Researcher: The target is a peptidase S24/S26A/S26B/S26C domain-containing protein from Sphingobium quisquiliarum, possibly just one domain of it.

Its sequence is: MLPHPRERLIPVYAASLLFPEEDGVSLANELEVWEGDLSRPAAYMAAPFGRNDADRYFAIYIPGEAMEPRFKAGERVILDRIKPASIQTDVLVQLRDDTGRSLWTIGKLSARDRNLISLTQYRDKVTASIHRSKIRHIFPIIGMIDDDR

The starting design, a 70-residue minibinder, is: MKEYKKPFSKELLALLVEQNWDYLMELSEETGKPFKEVVKDHLKDAGIGYDEKTLEEAIEKVEKLKEEEQ

Predicted starting complex, target first:
């Protein structure tokens, strides 16, 4: 019998930082990019919103320092698979990659038009644009989780 | 798909379609793809499982809502 038969769990994903020179990544020259398999959770946690469907939300561990001081490395943030991302909000961007790797980056969605989005990563105040053809999906970050697991 | 995904309910699919309506309609117009196909691509990219018949019903529900807003 499951120890929590009626608890709703959401997946938490982790990722590894990619280095352009060593890993051959050229998608986001000024932005930190990570490789993370969003089909293989690293952990699970209780759903923070009660009646949610477990699959609507997921979490990630912030994998690096690029979003400090807004988000610290190792902090968990909640993503919404349904809600559209809004300008001036923090987002996770899943990138298309010709080699089939599961790549993503993170930032404030500082601008968007028909062809491009712009992301700002806070620590170094880097803003870079990404063509929409390189974007698989944009997930809004809707909150952070307290220390309860 | 690399993992098993439980299909979303009609309610959640309709919510997704409704909340993303303008974007999905614009994308359908830009690409020339039927709206339903654009929605399916969006769901796959978001990592959302769905039953085809349930999705068709959800889309139809939102279409009726959007017609009433006219």
């Amino acid at each position: 019998m499951l120890p929590h038969p009626r608890e709703r769990l959401i997946p938490v994903y982790a990722a590894s930082l990619l280095f352009p020179e060593e890993d051959g990544v050229s998608l986001a020259n000024e932005l930190e990019v990570w490789e993370g398999d969003l089909s293989r959770p690293a952990a699970y946690m209780a759903a923070p919103f009660g009646r949610n469907d477990a699959d609507r939300y997921f979490a990630i561990y912030i994998p690096g320092e690029a979003m400090e001081p807004r988000f610290k490395a190792g902090e968990r943030v909640i993503l919404d698979r349904i809600k559209p991302a809004s300008i001036q909000t923090d987002v996770l961007v899943q990138l298309r990659d010709d080699t089939g790797r599961s790549l993503w980056t993170i930032g404030k969605l500082s601008a968007r038009d028909r062809n491009l989005i712009s992301l700002t990563q806070y620590r170094d105040k880097v803003t870079a644009s990404i063509h929409r053809s390189k974007i698989r999906h944009i997930f809004p970050i809707i909150g952070m989780i307290d220390d309860d697991r | 798909m690399k993992e098993y995904k439980k299909p979303f309910s009609k309610e959640l699919l309709a919510l997704l379609v409704e909340q993303n309506w303008d974007y999905l309609m614009e994308l359908s117009e830009e690409t020339g793809k039927p709206f339903k196909e654009v929605v399916k691509d969006h769901l796959k990219d978001a990592g959302i499982g769905y039953d085809e018949k349930t999705l068709e019903e959800a889309i139809e529900k939102v279409e009726k809502l959007k017609e009433e807003e006219q």

What is the site like?

Modeller: It is rich in arginine, including the target's R40, R56, R81, R96, R114, R132 and R136. The hydrophobic I82 sits in a loop, and H137 and F139 lie on a strand. The binder meets this surface with two helices and its loops. All structures and binding changes here are computed predictions, not measurements.

Researcher: Take L12Q/Q19D, in the binder's first helix. L12 rests against the target's D53 and I82, while Q19 grazes I82, K83 and P84. What does this do to the strength of the complex?

Modeller: It is predicted to weaken it greatly, leaving no reliable binding arrangement. Putting polar and charged groups beside I82 may spoil a hydrophobic contact, though the two edits can't be judged separately.

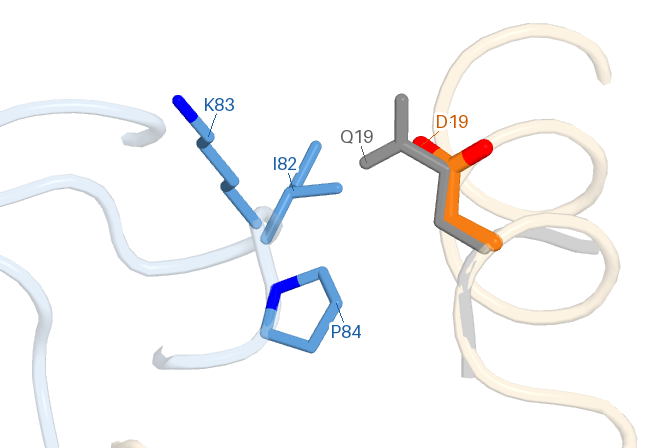
Q19D overlaid on the parent's pose near I82, K83 and P84, with the old side chain gray, the new one orange and target residues blue. In every panel, a dashed line is a polar contact in that particular model; the text follows the consensus of the predictions, so the two can differ.

Researcher: Does L12Y alone, replacing that same leucine against D53 and I82, hurt binding?

Modeller: Yes, predicted binding suffers badly, and the mutant has no convincing placement. Tyrosine is largely hydrophobic but bigger and flatter, so leucine's shape probably matters as well as its nonpolar character.

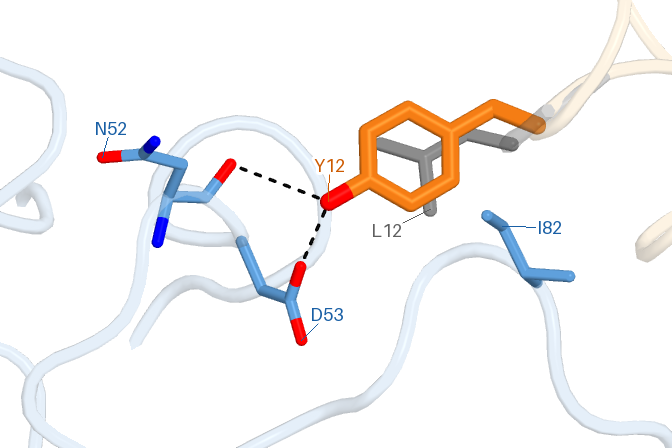
L12Y with the target's N52, D53 and I82.

Researcher: The binder's E26, in the first helix, forms a salt bridge with the target's R114, and its loop residue I48 leans on R81. Does E26H/I48Y hold on more tightly?

Modeller: Seemingly not; its modelled grip loosens sharply, and its position becomes uncertain. Histidine gives up the negative charge, and tyrosine may crowd R81. Either could be responsible.

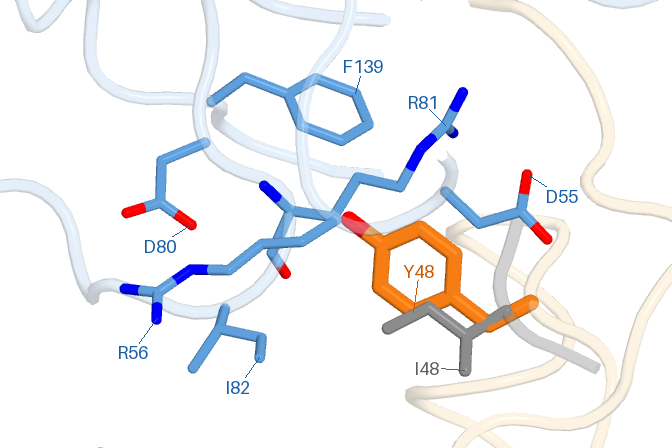
I48Y overlaid on the parent's pose, with target residues including R81, I82 and F139.

Researcher: E3, in the binder's opening loop, touches the target's S39, and H42, in the second helix, lies against H137. Does E3D/H42N reduce binding?

Modeller: Yes, the predicted reduction is large, with no trustworthy pose. Both replacements are smaller and may fail to reach their partners, but their effects aren't separable.

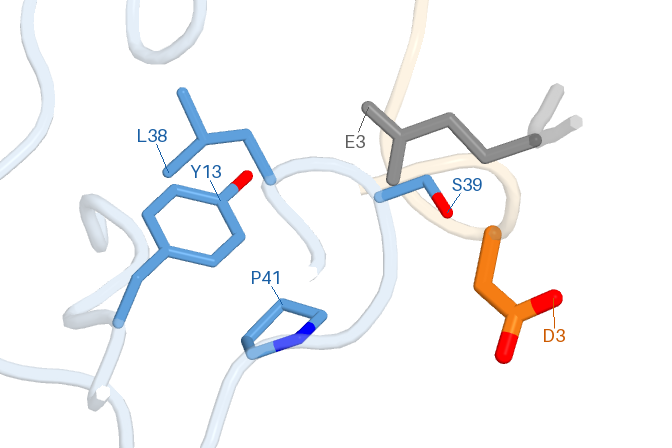
E3D overlaid on the parent's pose near the target's Y13, L38, S39 and P41.

Researcher: N20, in the binder's first helix, hydrogen-bonds to the target's I82 backbone and touches P84. D45, in the second, pairs with R96 and rests on R136. I need a binder at least as good as the parent sequence. Does N20Q/D45E clear that bar?

Modeller: No, it falls far short in the prediction, which settles on no clear complex. Each edit keeps the functional group but adds a methylene. Hydrogen bonds depend on geometry, so the extra length may misplace one or both groups.

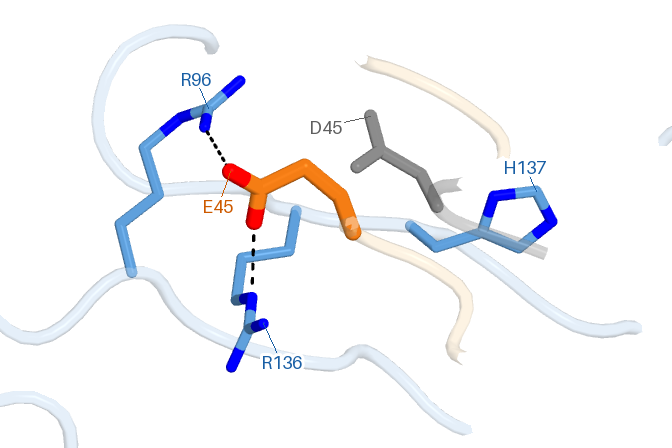
D45E with the target's R96, R136 and H137.

Researcher: K6, in the binder's opening loop, only brushes the target's D55. What does K6P do to the complex?

Modeller: It strengthens it in the prediction, so this mutant becomes the parent sequence. Proline also only brushes D55, so the contacts don't explain the gain. It may stiffen the loop, or help by removing a positive charge near an arginine-rich surface.

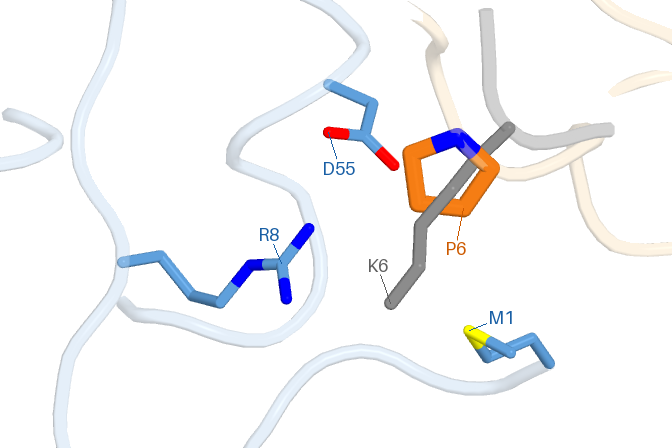
K6P with the target's M1, R8 and D55.

Researcher: In the same loop, neither K2 nor P7 has a lasting contact with the target. Does K2S/P7I hurt binding?

Modeller: No, it is predicted to help greatly, and both edits join K6P in the parent sequence. The new side chains make only glancing contact, S2 with the target's S39, R40 and P41, and I7 with D55. But the pose shifts. The binder's Y4 now meets P11 and P41 and forms a backbone-to-backbone hydrogen bond with S39, while its K5 no longer sits near the like-charged R81. The binder does give up D45's contact with H137 and A46's backbone hydrogen bond to R81. The gain plausibly comes from reseating the loop, though neither edit can claim it alone.

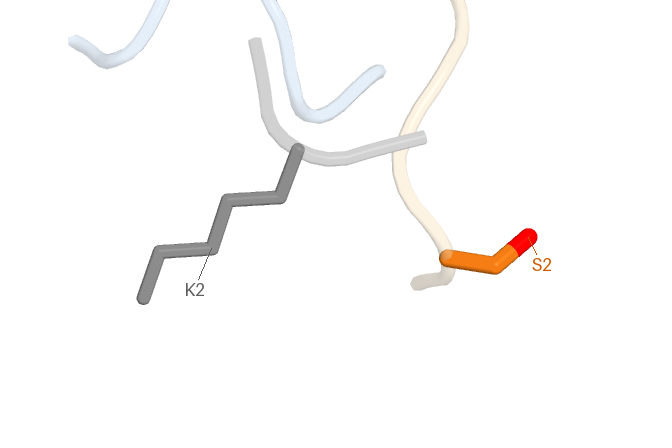
K2S with the old binder overlaid on the new pose and no target residue close enough to draw.

Researcher: The binder's Q19 now lies against the target's I82. Does Q19A hold on more tightly?

Modeller: Seemingly not; its predicted grip stays similar, and the parent sequence keeps Q19. Alanine just skims I82 and P84, suggesting that the glutamine side chain contributes little.

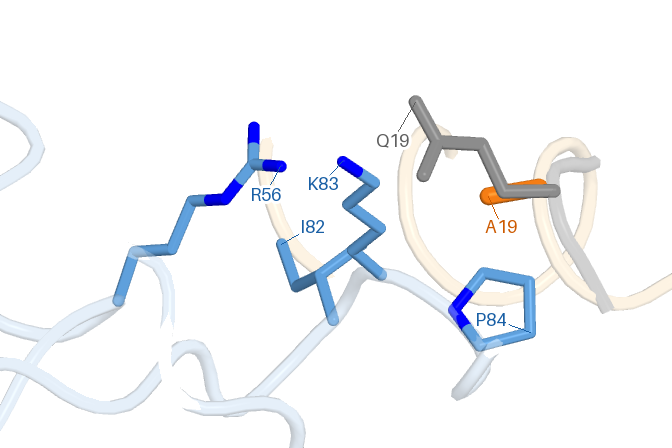
Q19A with the target's R56, I82, K83 and P84.

Researcher: In the binder's first helix, L16 contacts the target's I82, and E30 forms salt bridges with R114 and R132. Does L16Q/E30H reduce binding?

Modeller: Yes, predicted binding drops steeply, and no dependable pose remains. The mutant makes a hydrophobic contact polar and removes an acid from between two arginines. Both could be costly.

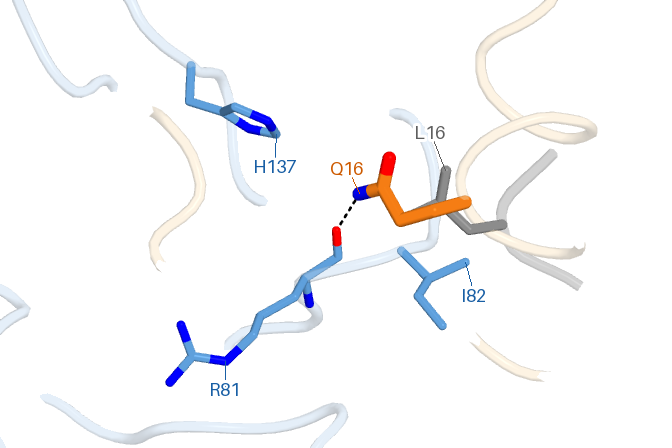
L16Q with the target's R81, I82 and H137.

Researcher: The binder's P6 now sits against the target's D55 and R81, and Q19 against I82. Does P6K/Q19N at least match the parent sequence?

Modeller: No, it is predicted to fall well short. N19 still contacts I82, and K6 contacts D55 but comes close to the target's positively charged R8. The binder loses the backbone hydrogen bonds from Y4 to S39 and from K44 to R136, plus F8's contact with R56. Since proline outperforms lysine here and position 19 tolerates alanine, P6K is the likelier cause, though asparagine could contribute.

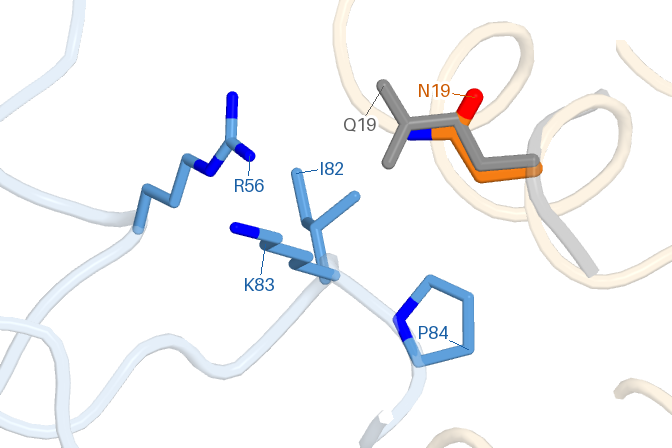
Q19N with the target's R56, I82, K83 and P84.

Researcher: N20A replaces the binder's asparagine that hydrogen-bonds to the target's I82 backbone. What does that do to the strength of the complex?

Modeller: It weakens it greatly in the prediction. Alanine makes no lasting target contact, and the binder's E30 also loses its salt bridge with R132. This single edit suggests that the asparagine's hydrogen bond helps position the whole helix.

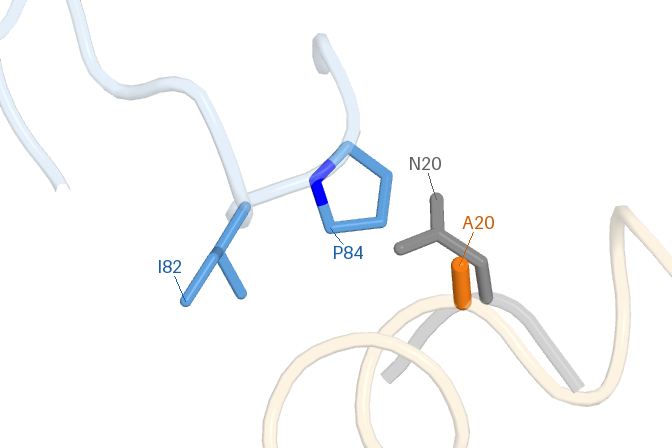
N20A with the target's I82 and P84.

Researcher: The binder's E3 now lies along the target's R40 and forms a salt bridge with it, while L12 touches I82. Does E3D/L12F hurt binding?

Modeller: Yes, the model predicts severe harm and cannot place the mutant reliably. Aspartate may be too short for R40, and phenylalanine may fit poorly, as tyrosine seems to. The share of each is unknown.

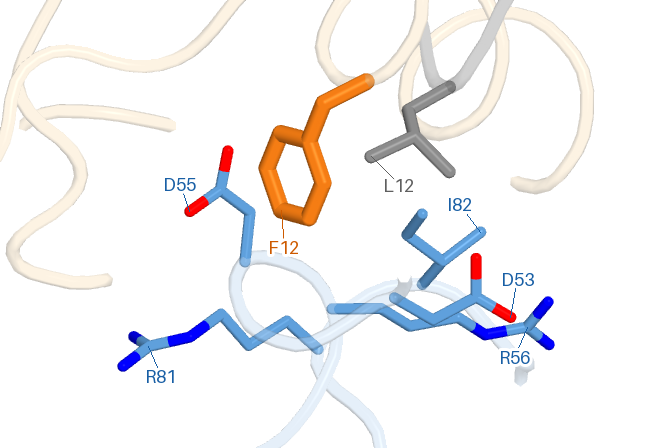
L12F with target residues including D53, R81 and I82.

Researcher: The binder's P6 contacts the target's D55 and R81. Its D45 pairs with R96, rests on R136 and makes a backbone hydrogen bond with it. Does P6A/D45K hold on more tightly?

Modeller: Seemingly not; the computed grip is far looser, with no credible pose. Lysine would face two arginines with the same charge, and alanine lacks proline's backbone constraint. Either or both may matter.

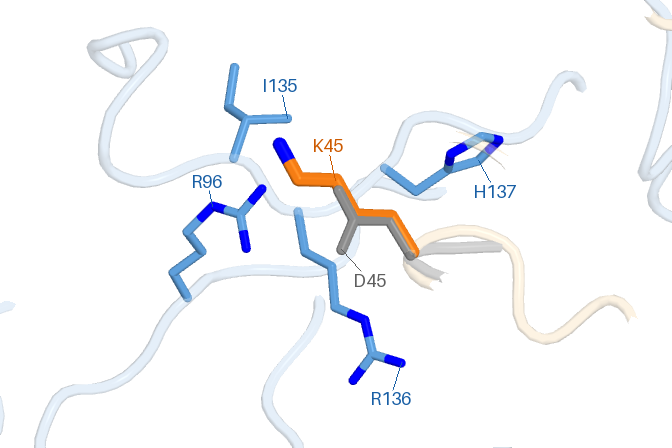
D45K overlaid on the parent's pose near the target's R96, I135, R136 and H137.

Researcher: The binder's I7 makes only fleeting contact with the target's D55. Does I7H reduce binding?

Modeller: No, predicted binding holds about level, and the parent sequence keeps I7. Histidine likewise grazes D55, though the neighbouring P6 loses its contact there. Isoleucine itself therefore seems unnecessary for the K2S/P7I gain.

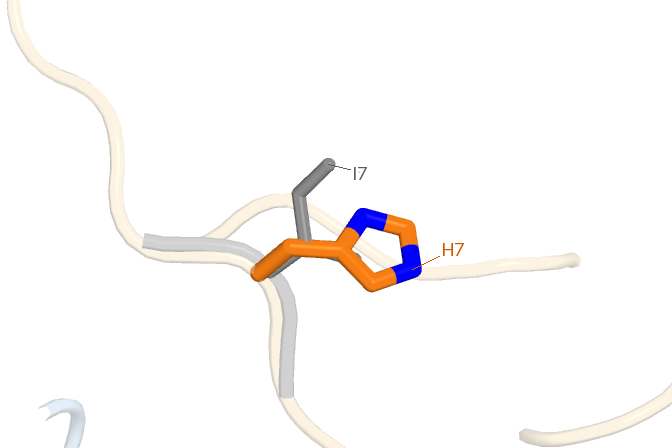
I7H, with no target residue close enough to draw.

Researcher: L15, in the binder's first helix, also sits against the target's I82. Is L15Y at least as good as the parent sequence?

Modeller: No, its predicted binding is much poorer. Tyrosine still touches I82, but the binder's L12 no longer does, and K44 and D45 lose their backbone hydrogen bonds with R136. New links from E3 to S39, E26 to R114 and A46 to R81 don't compensate. The larger ring probably nudges the binder into a less favorable seat.

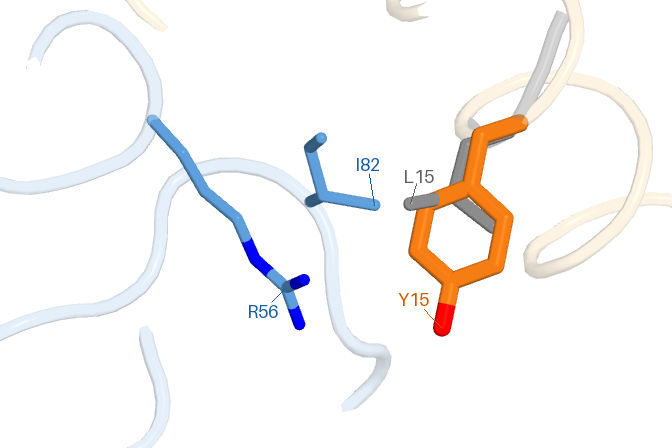
L15Y with the target's R56 and I82.

Researcher: F8, in the binder's opening loop, nestles among the target's D55, R56, R81 and I82, and L15 contacts I82. What does F8Y/L15I do to the complex?

Modeller: It is expected to weaken it greatly, leaving the pose unresolved. The added hydroxyl may not fit F8's enclosed spot, and isoleucine branches closer to the backbone than leucine and suits helices less well. Neither edit is isolated.

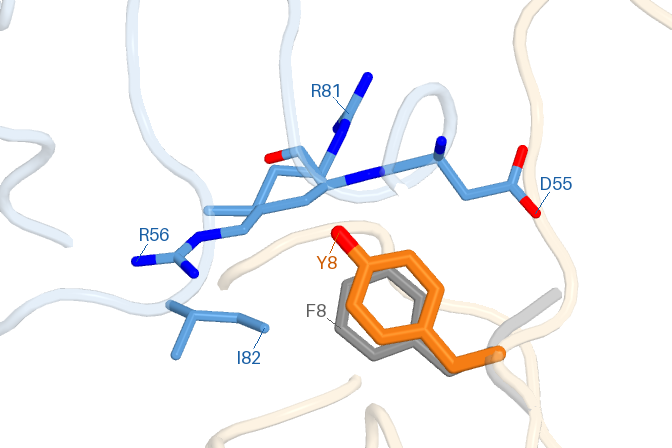
F8Y overlaid on the parent's pose among the target's D55, R56, R81 and I82.

Researcher: Which design comes out best overall?

Modeller: The one carrying K2S/K6P/P7I, with a confidently modelled interface and predicted binding far better than the start.

Its sequence is: MSEYKPIFSKELLALLVEQNWDYLMELSEETGKPFKEVVKDHLKDAGIGYDEKTLEEAIEKVEKLKEEEQ

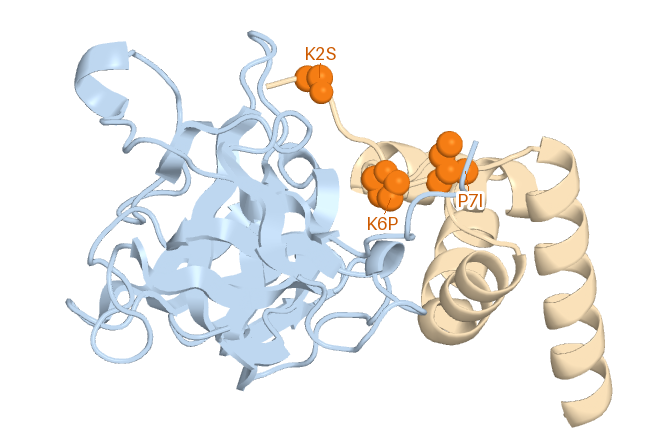
The final complex, with the target pale blue, the binder pale orange and side chains that differ from the start as orange spheres.

Researcher: So what does this target want from a binder?

Modeller: The predictions favor a close hydrophobic fit around the target's I82, supplied by the binder's F8, L12, L15 and L16, with asparagine at 20 bonding to the I82 backbone. Single edits support L12, L15 and N20, while the case for F8 and L16 rests on contacts and paired edits.

With that same caveat, they favor acids facing the target's arginines: E3 at R40, E30 at R114 and R132, and D45 at R96. The binder's H42 and A46 cover H137, and I48 meets R81. In the opening loop, they favor proline at 6 and an arrangement that brings Y4 against the target's P11, S39 and P41.

Positions 7 and 19 allow some variation. The predictions argue against aromatic rings at 12 or 15, lysine at 6 and loss of the amide at 20. They also suggest caution with seemingly conservative changes of length or branching at the main contacts.